# Side-chain replacements in a minibinder for 3,4-dihydroxyphenylacetate 2,3-dioxygenase

The target is 3,4-dihydroxyphenylacetate 2,3-dioxygenase.

Target sequence: MGEIVGAGILAHSPTIMLPPDVRYELNEGREISLVPALARLRAEVFERLDYDTVVVFDSHWATTVEFVIAAQAHRAGLYTSEELPRGMRQIPYSFPGDPELAHATAGFAARHGTWITPIEDPFLPIHYATVNLWHHLGVPGKRWLGIGCCQTADVEDNLRLGRALADGIAATDRRVLLIASGAFSHTFWSLRELRDHEASDPVHVRTPQGRAADERRIAWMERGDHASVLAGMPDFLRHKPEARFGHYLMMLGALGEERCTAPGRLVGEYENATGTGQAHVWFDRPAGGWTAPDAPASRLADPHSRVADPHTSRGRAE

Starting binder sequence: DPLRKAERISYSFDIDSLYDEDYARRIAEFLLKVIEEHKDKMTDIQLRRFTADYKFFYEASKGEVF

None of these binders has been made or tested; their structures and binding effects are all computed predictions.

## D to S at positions 14 and 53

For D to S at binder positions 14 and 53, the predicted binding verdict is unfavorable. In the starting design, which serves as the template until a mutant betters it, D14 hydrogen-bonds to target H60 and H127, and D53 to target T64. Serine may be too short to keep these bonds, but the mutant cannot be placed reliably on the target.

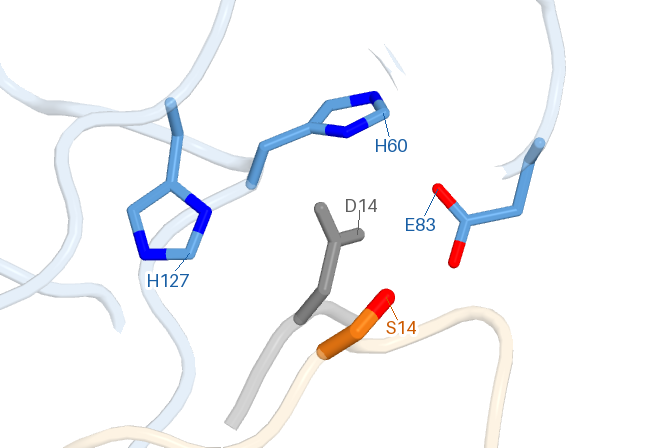
D to S at binder position 14, with the old side chain in gray, the new one in orange, and target H60, E83 and H127 in blue. In every panel, a dashed line is a polar contact in that particular model; the text follows the consensus of the predictions, so the two can differ.

## S to W at position 12, I to H at position 15

Next to the template, the mutant with S to W at position 12 and I to H at position 15 is predicted to bind worse. Binder S12 lies lightly against target W61 and H127, while I15 packs against target H60, A62 and Q151. The mutant's binding geometry is uncertain, so crowding by tryptophan and the loss of aliphatic packing are only possibilities.

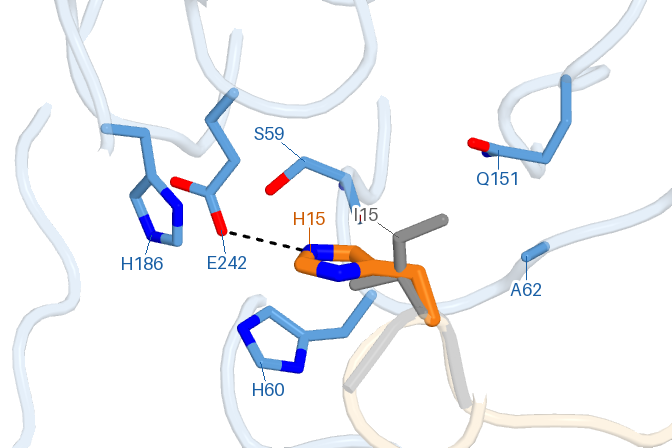
I to H at binder position 15, beside target H60, A62 and Q151.

## R to L at position 49, A to I at position 52

The mutant with R to L at position 49 and A to I at position 52 is one to drop: its modelled binding is much weaker. Leucine cannot form the salt bridge between binder R49 and target E66, and isoleucine adds bulk where A52 grazes target T64 and V65. Either could matter, and no dependable complex emerges to separate them.

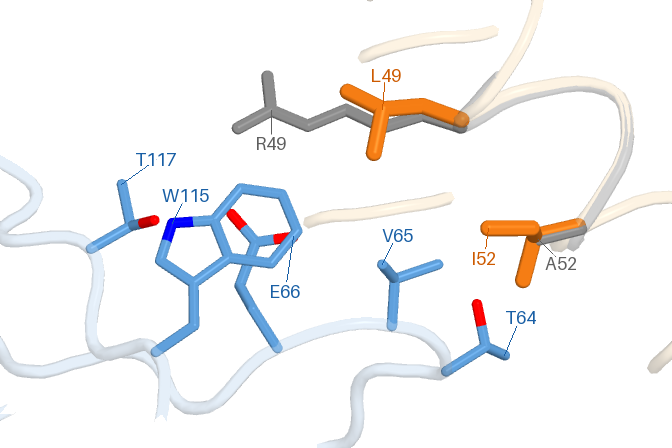
R to L at binder position 49 and A to I at position 52, overlaid on the template's pose near target T64, V65 and E66.

## L to I at position 3, Y to L at position 11

In the calculations, L to I at position 3 with Y to L at position 11 is predicted to strengthen binding greatly. Both lie in the binder's first helix, where position 3 makes no lasting target contact before or after. L11 keeps the backbone hydrogen bond to target W61 and the packing against I119, giving up tyrosine's contacts with target D121 and L124.

Elsewhere, binder S12, D14 and I45 gain packing against target L124, H60 and W115, respectively. The smaller leucine may let the binder settle more closely, although its effect is not isolated. This mutant becomes the template.

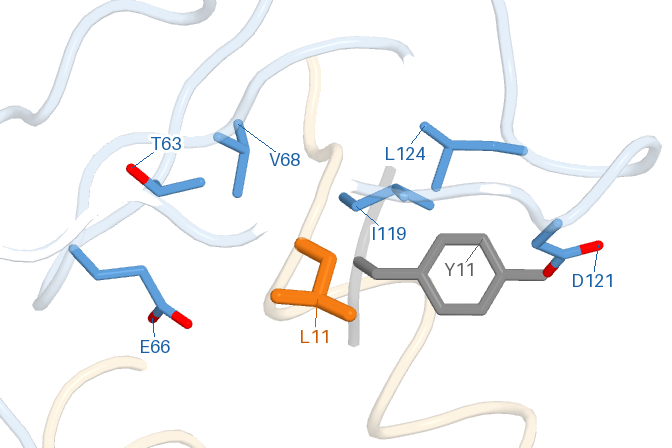
Y to L at binder position 11, among target I119, D121 and L124.

## L to I at position 11, I to T at position 15

In short, L to I at position 11 with I to T at position 15 is expected to give far worse binding. Isoleucine branches next to the backbone and may fit target I119 less well than leucine does. Threonine offers less nonpolar surface to target H60 and Q151. Both readings rest on the template, since the mutant's placement is unresolved.

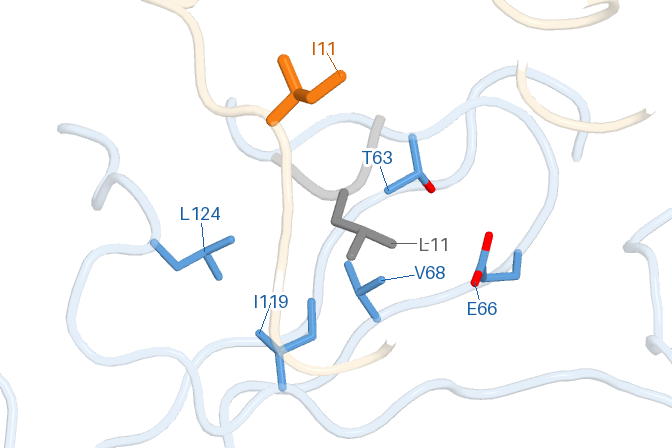
L to I at binder position 11, overlaid on the template's pose near target V68, I119 and L124.

## R to K at position 8, R to V at position 48

For R to K at position 8 and R to V at position 48, the computed binding verdict is strongly unfavorable. Binder R8 forms a salt bridge with target D121, whereas R48 only brushes target W115 and its surroundings. Lysine keeps the charge but may lack the reach needed for the bridge; there is no trustworthy mutant complex to confirm this.

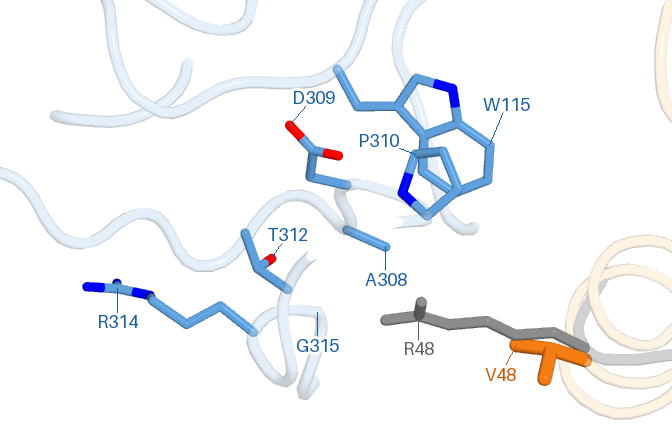
R to V at binder position 48, overlaid on the template's pose near target W115, A308 and P310.

## S to E at position 12, D to T at position 14

Compared with the template, the mutant with S to E at position 12 and D to T at position 14 is predicted to bind far worse. Binder S12 hydrogen-bonds to target W61, H127 and the backbone of P125, and D14 to target H60 and H127. E12 merely rests against target L124 and P125, and T14 hardly reaches the histidines. Losing this loop's polar network probably explains the decline.

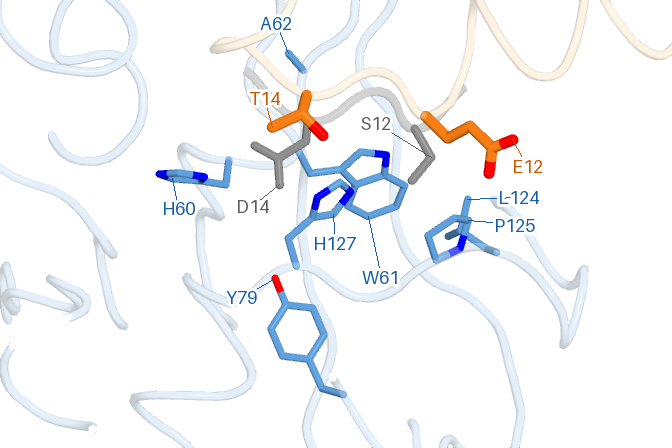
S to E at binder position 12 and D to T at position 14, with target H60, W61, P125 and H127.

## R to K at position 48, R to N at position 49

The mutant with R to K at position 48 and R to N at position 49 is set aside, with weaker predicted binding. Position 48 stays marginal, but the short, neutral N49 loses the salt bridge to target E66, and binder D14 loses its hydrogen bond to target H127. New contacts, including a hydrogen bond from binder S17 to target E83, apparently do not compensate.

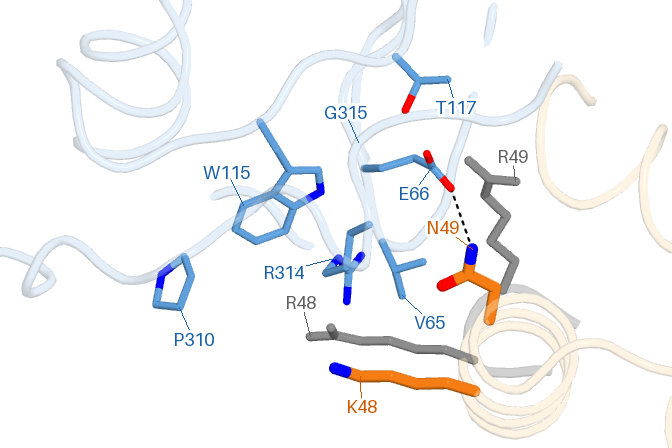
R to K at binder position 48 and R to N at position 49, near target V65, E66 and R314.

## L to V at position 11, S to H at position 12

Computation predicts that L to V at position 11 with S to H at position 12 weakens binding sharply. V11 still meets target I119 and adds V68, but H12 hydrogen-bonds only to target H127. The binder shifts, and its D14 and D16 lose hydrogen bonds to target H127 and Y128, respectively. Histidine may be too large for the serine's site.

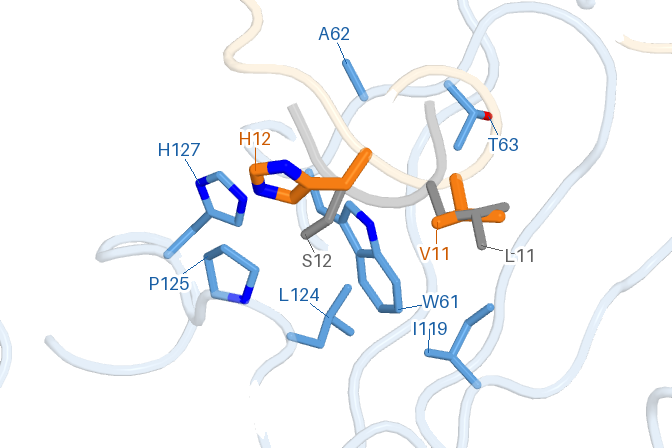
L to V at binder position 11 and S to H at position 12, with target W61, I119 and H127.

## S to D at position 10, D to E at position 16

Briefly, S to D at position 10 with D to E at position 16 is expected to make binding much worse. Binder S10 skims target A62 and T63, while D16 hydrogen-bonds to target Y128 close to the acidic E83. Added negative charge or a longer acid may be poorly tolerated, though the mutant has no well-defined binding mode to show it.

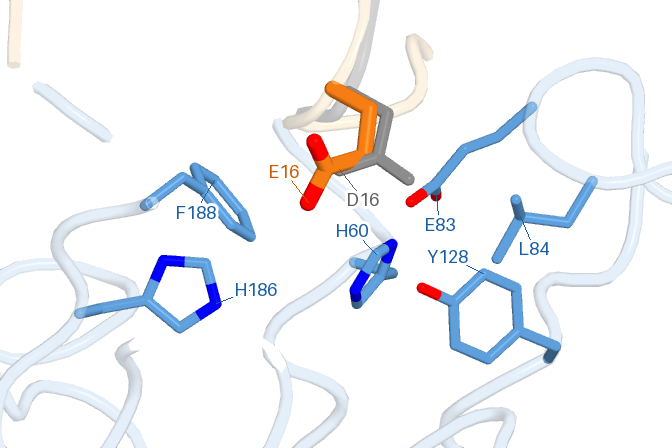
D to E at binder position 16, near target H60, E83 and Y128.

## D to S at position 14, R to F at position 48

Looking at D to S at position 14 with R to F at position 48, the predicted binding verdict is very unfavorable. The carboxylate that links target H60 and H127 is again removed, and a ring replaces a charge near target W115. The mutant's contacts cannot be assigned, but the result agrees with the earlier losses of binder D14.

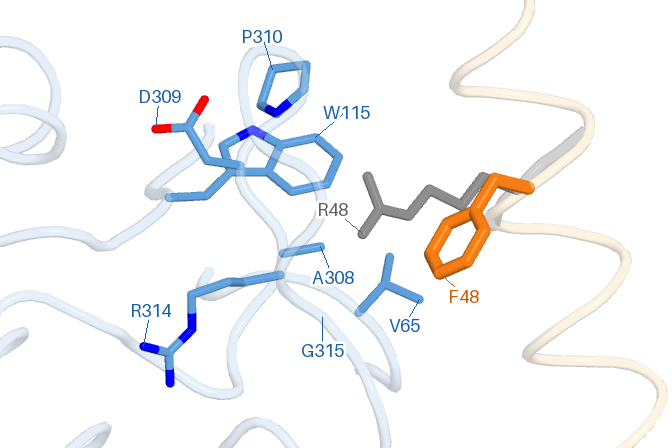
R to F at binder position 48, overlaid on the template's pose near target V65, W115 and P310.

## Y to K at position 23, I to L at position 45

Next to the template, the mutant with Y to K at position 23 and I to L at position 45 is predicted to bind better. Y23, in the binder's third helix, has no persistent target partner, whereas K23 forms salt bridges with target E82 and E83. L45 lies against target W115, as I45 does. The new charge pairing is the likelier cause, and both replacements enter the template.

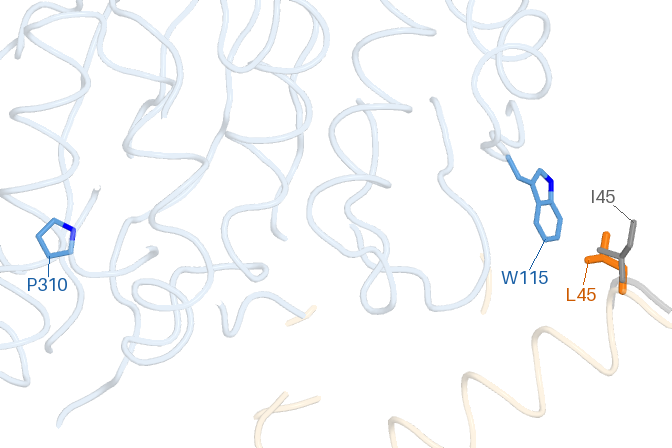
I to L at binder position 45, beside target W115 and P310.

## F to M at position 13, F to W at position 66

The mutant with F to M at position 13 and F to W at position 66 is discarded: computed binding is far poorer. M13 keeps the main-chain hydrogen bond with target A62 and adds a backbone bond to H127, but loses packing against target T64. W66 gives up a faint contact with target Q151. A flexible chain may substitute poorly for the F13 ring, yet these small changes hardly explain so large a loss.

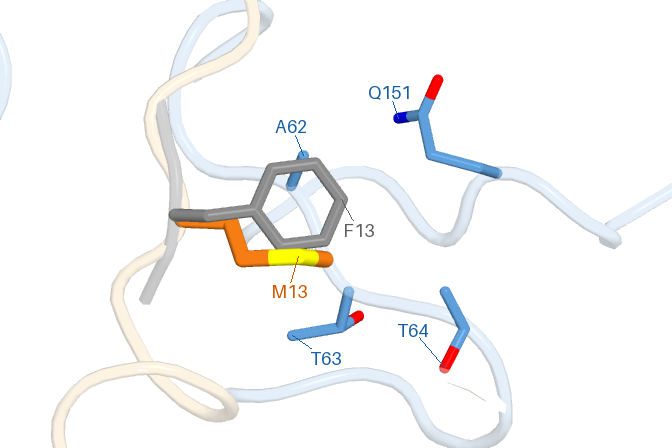
F to M at binder position 13, with target A62, T63, T64 and Q151.

## L to V at position 11, V to M at position 65

In the calculations, L to V at position 11 with V to M at position 65 is predicted to weaken binding greatly. Neither residue at position 65 engages the target steadily. V11 keeps leucine's contacts with target W61 and I119, while binder R49 loses packing against target V65. The contacts explain little, but a β-branched residue at position 11 again accompanies a large loss.

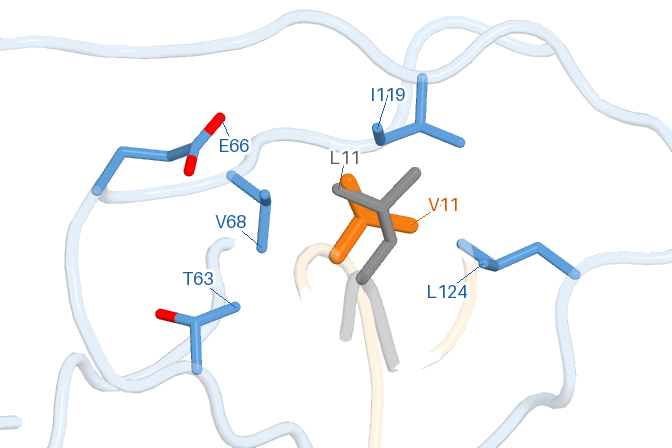
L to V at binder position 11, near target V68, I119 and L124.

## S to A at position 10, F to L at position 56

In short, S to A at position 10 with F to L at position 56 is expected to improve binding. A10 only grazes target T63, and L56 retains packing against target T64 and Q151 while losing T152. Binder R8 gains packing against target F123 and a hydrogen bond to its backbone, and S12 gains packing against target W61. Alanine may steady the first helix, or leucine may ease the fit. Both replacements are kept.

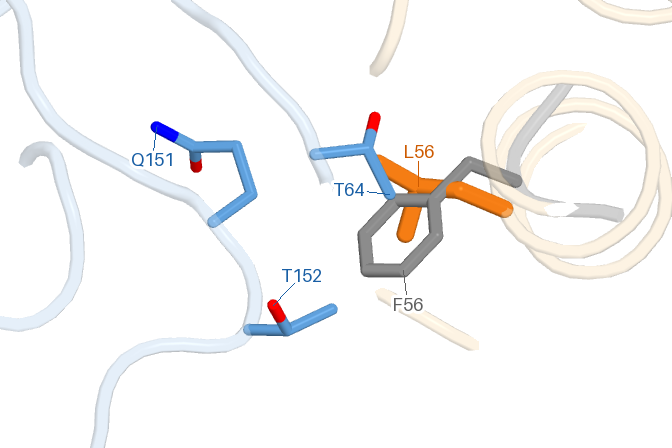
F to L at binder position 56, beside target T64, Q151 and T152.

## The resulting binder and what the target prefers

This last mutant is the best design overall and is predicted to bind far better than the start, with a confidently modelled interface. It carries I3, A10, L11, K23, L45 and L56.

Final binder sequence: DPIRKAERIALSFDIDSLYDEDKARRIAEFLLKVIEEHKDKMTDLQLRRFTADYKLFYEASKGEVF

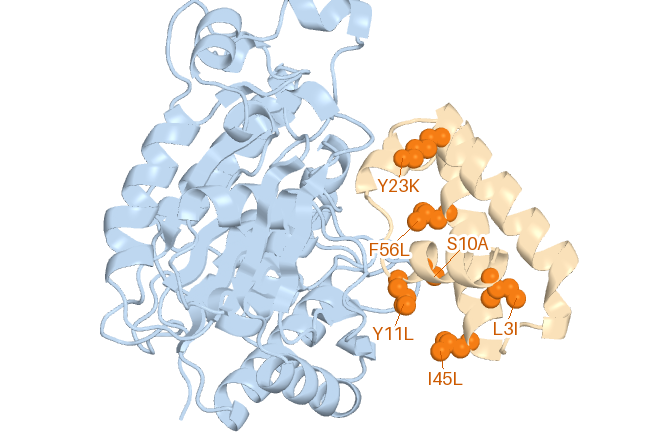
The final complex, with the target in pale blue, the binder in pale orange and the side chains that differ from the start as orange spheres.

The predictions favor a closely fitted segment at binder positions 11 to 15, set against the target loops around H60 and H127. It pairs leucine at 11 with a small hydrogen-bonding serine at 12, phenylalanine at 13, aspartate at 14 and isoleucine at 15. Nearby, binder Y19, never varied, contacts target H186 and F188.

Around this core, the favored design sets positive charges against target acids: R8 with D121, K23 with E82 and E83, and R49 with E66. Binder L45 covers target W115, L56 meets target T64 and Q151, and D53 hydrogen-bonds to target T64.

The predictions disfavor tyrosine or β-branching at binder position 11, larger residues at 12, polar residues at 15, and loss of D14 or R49. Because the replacements come in pairs, each single-position preference remains an inference.